# A small helical binder on an MntA-family antitoxin

The target is a type VII toxin-antitoxin system antitoxin of the MntA adenylyltransferase family, from unclassified Pseudoalteromonas; the sequence shown may be one domain of it. In such systems, the antitoxin keeps a partner toxin in check.

Target sequence: MIEKEKIIVQCLREKIPTLTLVYLFGSRADGSNTTKSDYDVAILTSQPLDNYQRFTIAQELAIRLDCDVDLVDLRQASTVLKMQVASTGRLLFGEKIEDDTFSAAAYSMYAHLQEQRRDVVDAYIQGVKDE

The binder is a minibinder of 76 residues, and the first baseline is this one.

Starting binder sequence: SAAMALMAGVWTVMQRVKEEDPDYPEKQGKYTRVLNIFMKEADAAEPEEYPAVFERFARRIEAVRAAGPEEEPDLQ

Structure prediction before any mutation:
Amino acid sequence: MIEKEKIIVQCLREKIPTLTLVYLFGSRADGSNTTKSDYDVAILTSQPLDNYQRFTIAQELAIRLDCDVDLVDLRQASTVLKMQVASTGRLLFGEKIEDDTFSAAAYSMYAHLQEQRRDVVDAYIQGVKDE
Amino acid sequence: SAAMALMAGVWTVMQRVKEEDPDYPEKQGKYTRVLNIFMKEADAAEPEEYPAVFERFARRIEAVRAAGPEEEPDLQ
């Protein structure tokens, strides 16, 4: 695992000069993987990353790792996916301040999402009662 | 604010164990399991239940922290 994780970080740093964070998440991060499991990799960059470039890098990683690679751009990820990465992912590359900033924001956004969901349910119940 | 307070507390505990548990890298999968339990419980809970959800989270975190890297913690 350490050797393939080094390959991931090395490749991403070569291809993405603005890279700030790399996480491994999913089954490879929690140890529930098989030898054929995908690598679920999430990245944050200080500048927007082109989707075609991200796709191309994911294909290169898949070749080097001899496994499918899902390369997630955290700038574009949903609140739920950000929270999953922040809470269950393993940091492979990045400064502590960048990791702390991202994870704190992810937890905060997740809390806001849960409050919004609750507010919608409450509004529906109130509308039913007014009828 | 109850959800914000809950998540801020959980985040703070997680940063603390990452810094203070010398075995954190070897135990990260077990800490992750506790977080997954927490998220499922919090998602199903009403705000009035959040103190109990947090107490179980904190207890489970302490069980992981107290256990050695080769031991299975009691996450009940």

Nobody has measured binding here: the structures and the outcomes alike are computed by a structure prediction model.

The site on the target is mostly helical. One stretch runs from V80 to T88, another from K96 to R118, and the strand residues L24 and R90 lie beside them with the loop residues F25 to S27 and G89. It is a mixed surface. M83, Y107, Y110 and A111 offer greasy and aromatic contact, S87, T88, S103, S108 and Q114 offer polar groups, and charge comes from R90, K96, R117 and R118 (positive) and D100 and E115 (negative). The starting binder lays helix 1 along Y107, A111 and their neighbors, sets helix 2 against M83, S87, T88 and R90, and reaches R118 with the loop and helix that follow.

Each candidate below changes the baseline of that moment. A candidate predicted to be better becomes the new baseline; otherwise the baseline stays.

## M4Q

M4 sits near the start of the binder's helix 1, against the target's S108, A111 and H112. Should I expect M4Q to leave binding to the target intact, or change it?

Change it, for the better, by prediction. Q4 hydrogen-bonds to both the side chain and the backbone of the target's S108 and still rests on A111. The likely reason is polarity: an amide can satisfy S108 where a thioether mostly offers grease. M4Q joins the baseline.

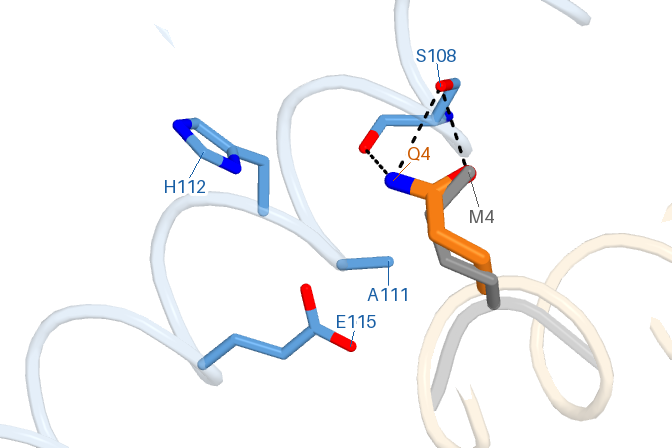
Close-up of M4Q, with the old side chain gray, the new one orange and the target's S108, A111, H112 and E115 blue. The close-ups each come from a single predicted structure, whose polar contacts are dashed; the description keeps to bonds found in a majority of the models.

## M7L

One turn further along helix 1, M7 nestles against the target's M83, Y107 and A111. Is M7L something I'd regret ordering, binding-wise?

Probably; binding is predicted to get much worse. The model no longer places the complex with confidence, so there are no new contacts to read. Leucine is as greasy as methionine, so greasiness alone can't be what matters. Its shorter, branched shape perhaps fills this spot less well. The baseline keeps M7.

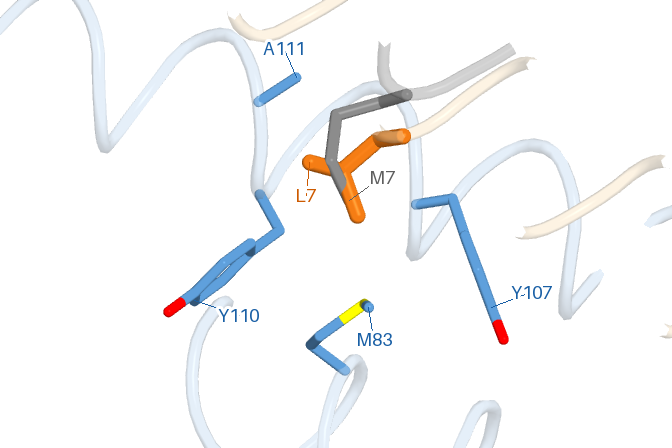
Close-up of M7L, with the target's M83, Y107, Y110 and A111.

## N36D + E46P

N36, in helix 2, has no steady contact with the target. E46, in the loop before helix 3, forms a salt bridge with the target's R118. Is N36D + E46P an upgrade?

Yes, a predicted upgrade. D36 still touches nothing steadily, and P46 only grazes R118. The contacts don't explain the gain, since the one visible change is a lost salt bridge, and the pair doesn't show which substitution helps. Both are carried forward.

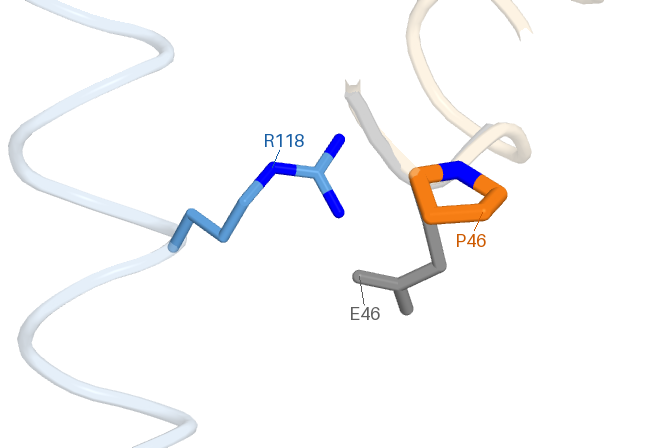
Close-up of E46P, with the target's R118.

## Q15K + T32S

Q15, in helix 1, has only slight contact with the target's D100 and S103. T32, in helix 2, lies against the target's T88. Would Q15K + T32S tighten or loosen the grip on the target?

Tighten it, and by a large margin, in the model's prediction. S32 now hydrogen-bonds to T88. Elsewhere on the binder, M7 gains Y110, V10 settles on Y107, and K18 hydrogen-bonds to the backbone of A86. There are costs too: K15 sits near the target's K96, a like charge, while E19 loses its salt bridge with K96 and W11 lets go of D100 and its hydrogen bond to S103. The smaller serine may allow a closer fit at T88, but the two substitutions arrive together and can't be credited separately. Both join the baseline.

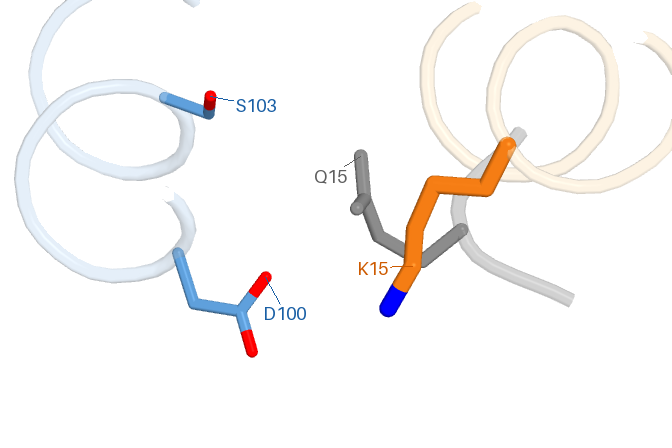
Close-up of Q15K, with the target's D100 and S103.

## W11R + M14F

W11 lies against the target's S103, A104 and Y107 from helix 1. M14, one turn on, lightly touches S87, T88 and Y107. I was wondering whether you might tell me if the W11R + M14F change makes this binder a weaker binder of the target.

Yes, a far weaker binder, as predicted. The complex has no trustworthy placement, so neither new side chain can be given contacts. Phenylalanine's rigid ring may be hard to fit where flexible methionine sat, but the pair leaves open which substitution does the damage. The baseline is unchanged.

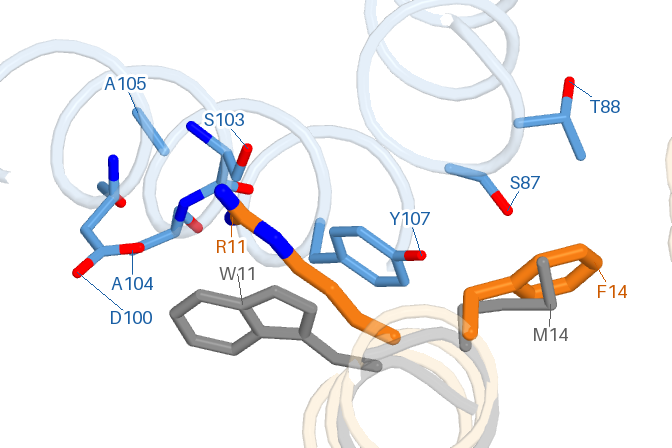
Close-up of W11R and M14F laid onto the earlier design's pose, with the target's S87, T88, D100, S103, A104, A105 and Y107.

## D43P

D43 lies late in helix 2. It hydrogen-bonds to the target's Q114, and its own backbone hydrogen-bonds to R117. Claim: the D43P variant and the running best bind the target about equally. True or false?

False; the variant is predicted to bind far worse, and the model can't settle on a pose. This substitution stands alone, so the loss belongs to it. Proline has no polar side-chain group to replace the aspartate's, which probably costs the hold on Q114. D43 stays in the baseline.

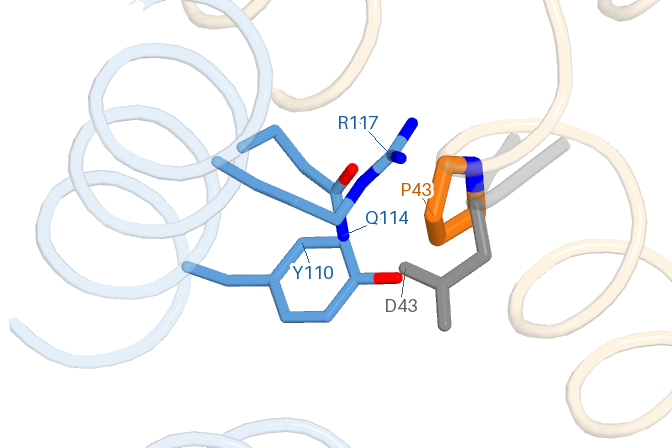
Close-up of D43P laid onto the earlier design's pose, with the target's Y110, Q114 and R117.

## V10R

V10 faces the target from helix 1 and rests on the ring of Y107. Should I expect V10R to leave binding to the target intact, or change it?

Change it, for the worse, and the predicted drop is large. Once more no reliable arrangement of the two proteins emerges. With only one substitution to blame, the likely reason is that a long, charged arginine is a poor swap for a small greasy side chain against an aromatic ring. The baseline keeps V10.

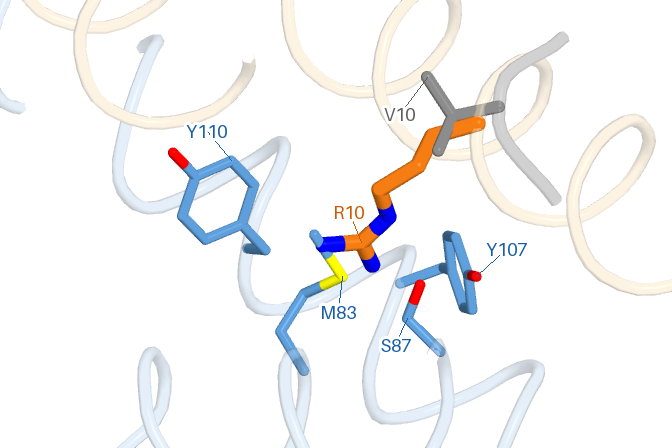
Close-up of V10R laid onto the earlier design's pose, with the target's M83, S87, Y107 and Y110.

## W11R + A42V

W11 still covers the target's S103, A104 and Y107. A42, in helix 2 next to D43, makes slight contact with Q114 and R117. Is W11R + A42V something I'd regret ordering, binding-wise?

Probably; binding is predicted to get much worse, and the pose is too uncertain to read. Valine is bulkier than alanine and may crowd the spot near Q114 and R117. That is only a guess, because W11R changes at the same time. Neither substitution is kept.

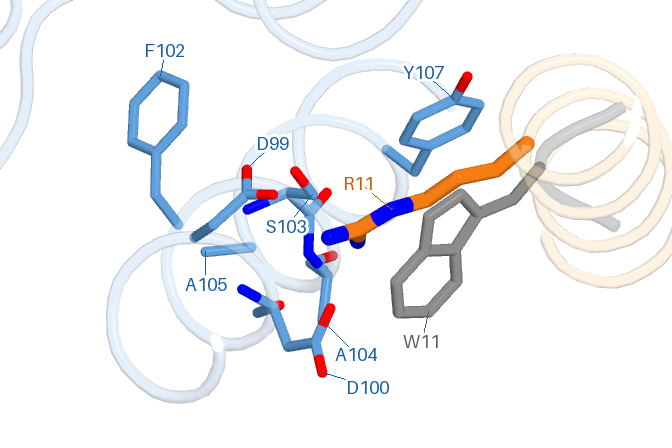
Close-up of W11R laid onto the earlier design's pose, with the target's D99, D100, F102, S103, A104, A105 and Y107.

## W11R + R16K

Here W11, with its contacts to S103, A104 and Y107, changes alongside R16, a helix 1 residue that has no steady contact with the target. Is W11R + R16K an upgrade?

Yes, a predicted upgrade. R11 keeps all three of W11's neighbors and adds a salt bridge with the target's D100, a hydrogen bond to that residue's backbone and another to S103. K16 still touches nothing steadily. M14 now reaches S87 and T88, while the binder's Q28 gives up contacts with the target's A29, D30 and T88. Opposite charge at D100 is the plausible reason, though R16K can't be ruled out as a contributor. The result also shows that W11R isn't ruinous in every setting, which throws some suspicion on M14F and A42V. Both substitutions enter the baseline.

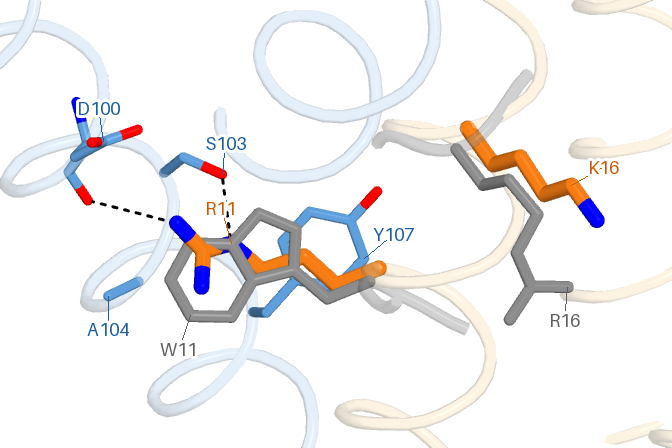
Close-up of W11R and R16K, with the target's D100, S103, A104 and Y107.

## R11N + Y24I

R11 holds D100 and S103 and lies along A104 and Y107. Y24, early in helix 2, hydrogen-bonds to the backbone of the target's T88 and rests on T88 and R90. Would R11N + Y24I tighten or loosen the grip on the target?

Loosen it, severely, according to the prediction, with no dependable pose left. N11 can't form a salt bridge with D100, but W11 couldn't either, and it served in earlier baselines. Isoleucine's lack of a hydroxyl for T88 may matter more. The pair doesn't settle it, and the baseline stays.

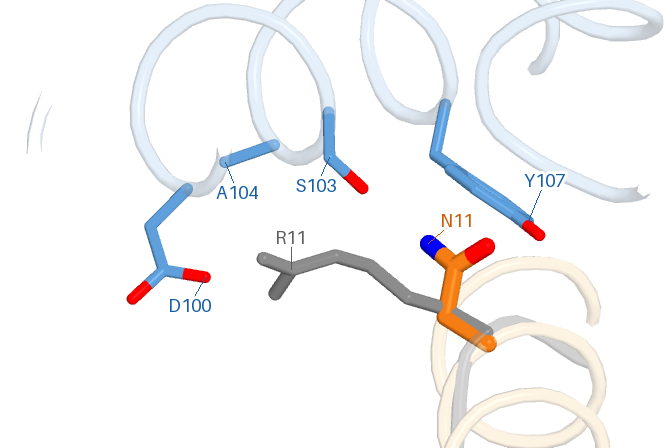
Close-up of R11N laid onto the earlier design's pose, with the target's D100, S103, A104 and Y107.

## Q28K + A45S

Q28, in helix 2, hydrogen-bonds to the backbones of the target's L24 and T88 and to R90, which it also lies against. A45, in the loop, uses its backbone to hydrogen-bond to R118. I was wondering whether you might tell me if the Q28K + A45S change makes this binder a weaker binder of the target.

Yes, a much weaker binder, by prediction; the model loses its confident placement. Lysine would bring a positive charge toward the positive R90, a likely source of trouble, though A45S may contribute. The baseline keeps Q28 and A45.

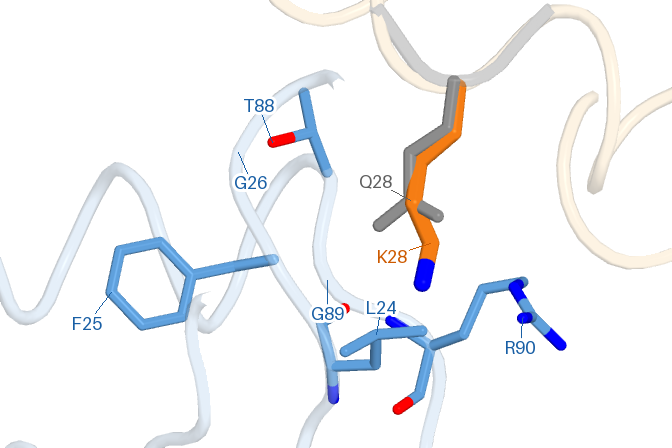
Close-up of Q28K laid onto the earlier design's pose, with the target's L24, F25, G26, T88, G89 and R90.

## Q4Y + E26D

Q4 holds S108 by side chain and backbone and touches A111. E26, in helix 2, has no steady contact with the target. Claim: the Q4Y + E26D variant and the running best bind the target about equally. True or false?

False; the variant is predicted to bind far worse, without a pose worth interpreting. Tyrosine's ring is much bulkier than the slim side chains of glutamine or the original methionine, so crowding is a fair inference. E26D looks the less likely cause, but it isn't tested apart. The baseline doesn't move.

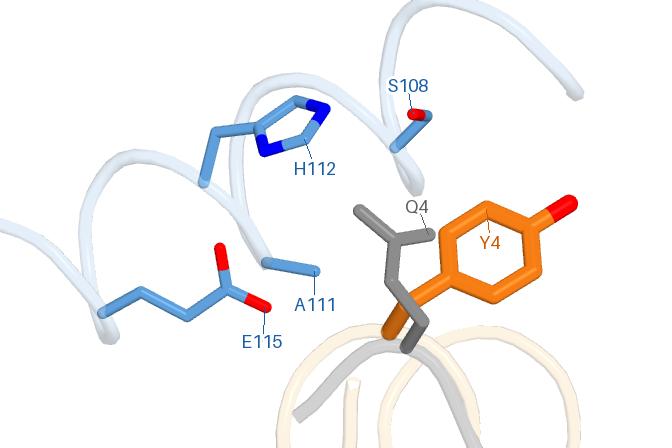
Close-up of Q4Y laid onto the earlier design's pose, with the target's S108, A111, H112 and E115.

## K15M + Q28N

K15 sits near the like-charged K96 of the target, and Q28 hydrogen-bonds to L24, T88 and R90. Should I expect K15M + Q28N to leave binding to the target intact, or change it?

Change it, for the worse, with a large predicted loss. This time the contacts can be read. M15 has only a light touch on D100. N28 keeps its hydrogen bond to the backbone of T88 and meets D30, but loses L24 and R90. M14 drops S87 and T88, and K18 drops its hydrogen bond to the backbone of G89, while S32 comes to lie against T88. Asparagine is shorter than glutamine, which probably explains the lost reach; how much K15M adds is unknown. The baseline stands.

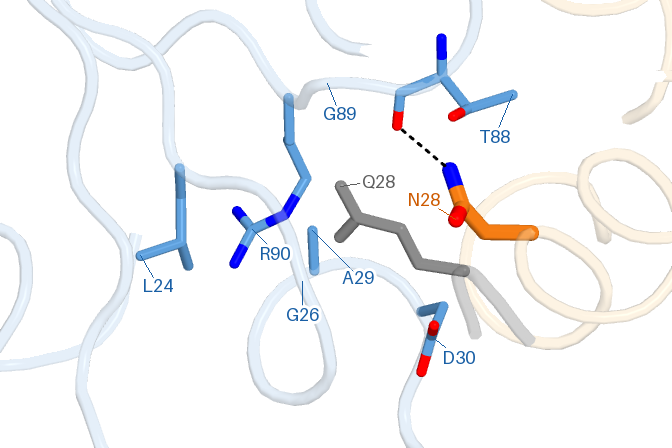
Close-up of Q28N, with the target's L24, G26, A29, D30, T88, G89 and R90.

## R11W + P46E

R11 bonds to D100 and S103, and P46 only skims R118. Both substitutions return to residues of the starting binder. Is R11W + P46E something I'd regret ordering, binding-wise?

Not really; binding is predicted to be about unchanged. W11 keeps S103, A104 and Y107 but loses the polar links to D100 and S103, while E46 regains a salt bridge with R118. One charged contact may stand in for another, though the pair can't prove it. With no gain, the baseline remains.

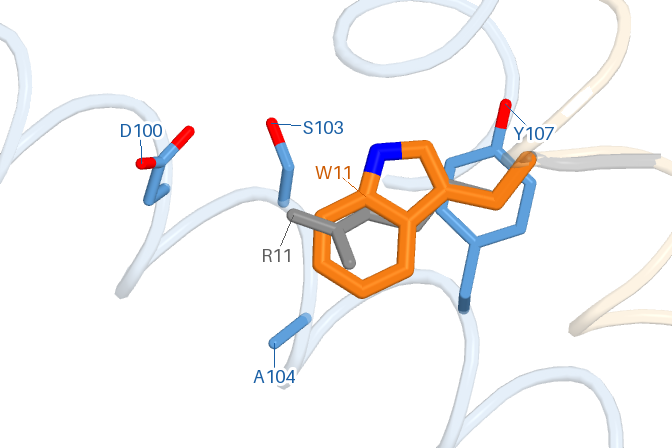
Close-up of R11W, with the target's D100, S103, A104 and Y107.

## R11E + P47D

R11 again starts with its links to D100 and S103. P47, at the start of helix 3, just brushes the target's R118. Is R11E + P47D an upgrade?

No, more of a sidegrade, as predicted. E11 keeps only Y107, as might be expected of a negative side chain near the negative D100. D47 forms a salt bridge with R118. Q4 loses its hydrogen bond to the side chain of S108, and K15 moves out of K96's vicinity. The gain at R118 may offset the loss at D100, but that is an inference from a joint change. The baseline is kept.

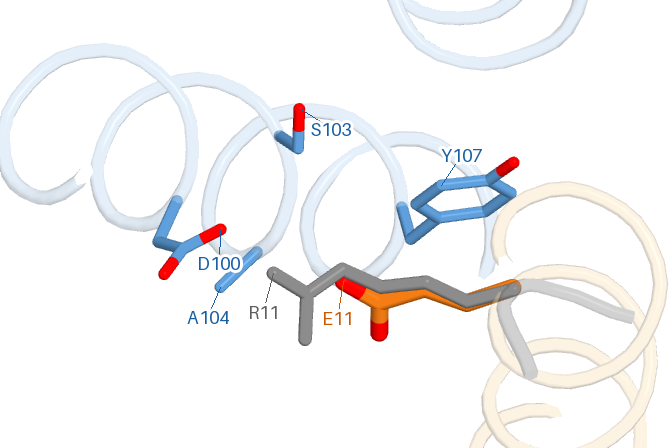
Close-up of R11E, with the target's D100, S103, A104 and Y107.

## D43Y + A44Y

In the current baseline D43 has a salt bridge with R117 as well as its hydrogen bond to Q114 and its backbone hydrogen bond to R117. A44 beside it is only just in reach of R118. Would D43Y + A44Y tighten or loosen the grip on the target?

Loosen it, by a wide predicted margin, and the complex can't be placed confidently. Tyrosine lacks the negative charge that pairs with R117, a likely part of the loss. A44Y adds bulk next door, so the blame may be shared. D43 and A44 remain.

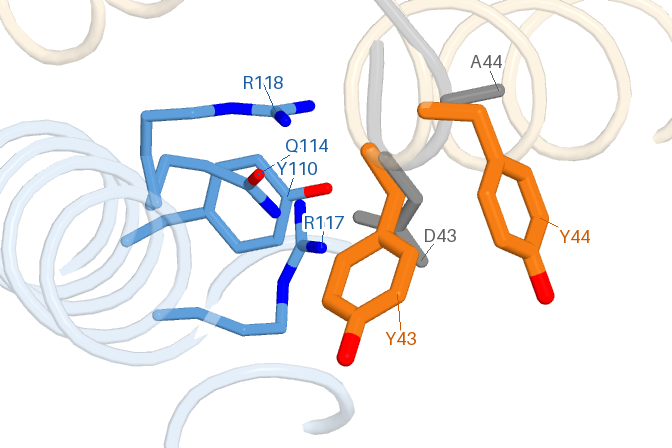
Close-up of D43Y and A44Y laid onto the earlier design's pose, with the target's Y110, Q114, R117 and R118.

## R11W + S32T

R11 has its D100 and S103 links, and S32 hydrogen-bonds to T88. I was wondering whether you might tell me if the R11W + S32T change makes this binder a weaker binder of the target.

Yes, a weaker binder, by prediction, though the drop is smaller than the collapses above. The whole pose shifts. W11 touches D100, S103, A104 and Y107 and hydrogen-bonds to S103, and T32 lies against T88 without the hydrogen bond. K15 gains D100, E19 a salt bridge with K96, and Y50 a hydrogen bond to R118, while M14 loses S87 and T88 and K18 loses the backbone of S87. R11W costs little alongside P46E, so S32T is a reasonable suspect, but not a proven one. The baseline stays.

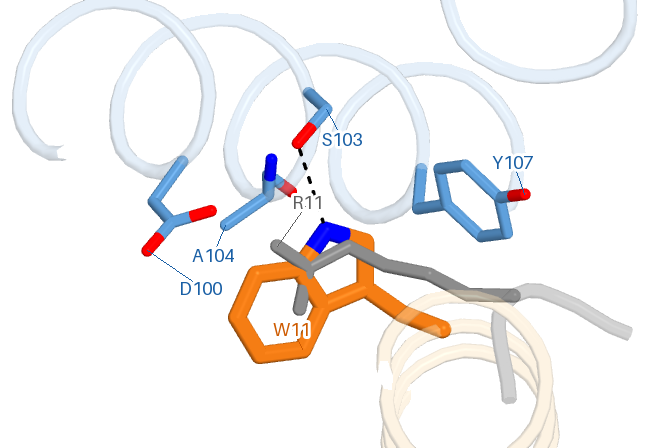
Close-up of R11W, with the target's D100, S103, A104 and Y107.

## The best design

The best design overall is the baseline set by W11R + R16K. It carries M4Q, N36D, E46P, Q15K, T32S, W11R and R16K, and it is predicted to bind far better than the starting binder.

Final binder sequence: SAAQALMAGVRTVMKKVKEEDPDYPEKQGKYSRVLDIFMKEADAAPPEEYPAVFERFARRIEAVRAAGPEEEPDLQ

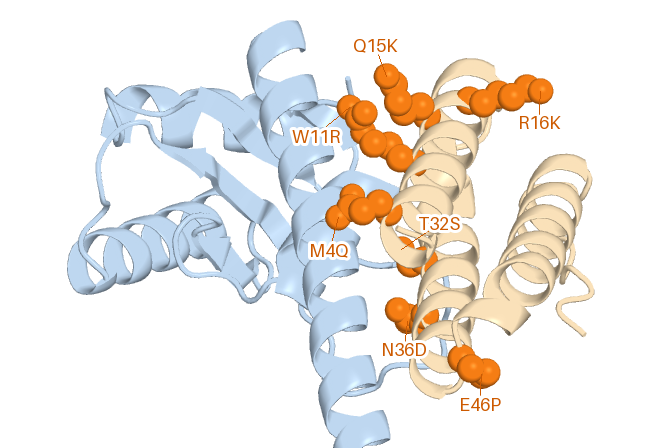
The whole final complex, with the target pale blue, the binder pale orange and the side chains that differ from the start shown as orange spheres.

## What this target wants from a binder

The predictions favor a helix 1 with a greasy center. M7 against M83, Y107, Y110 and A111, and V10 against Y107, are the clearest cases, since each fails badly when changed alone, even to leucine at position 7. At position 4, a slim polar side chain that can hydrogen-bond to S108 suits best; a bulky ring there is best avoided, with slight doubt because E26D came along.

Position 11 is forgiving. Arginine pairs well with D100, yet tryptophan and glutamate hold up when a new acid reaches R118 at the same time. Lysine at 15 belongs to the best design, although its nearness to K96 gives no obvious reason for it.

On helix 2, the predictions favor keeping Q28, whose length and neutral amide serve L24, T88 and R90; both replacements fail, though each has a companion. Serine at 32 looks better than threonine in both comparisons, again never alone. Y24 is probably worth keeping for T88 and R90. D43 matters most clearly: its acid serves Q114 and R117, and neither proline nor tyrosine replaces it.

Near R118, an acid at 46 or 47 can form a salt bridge, but the best design does without one. What to avoid, then, is charge against Y107, added bulk where the fit is close, and the loss of polar side chains that already have a partner on the target.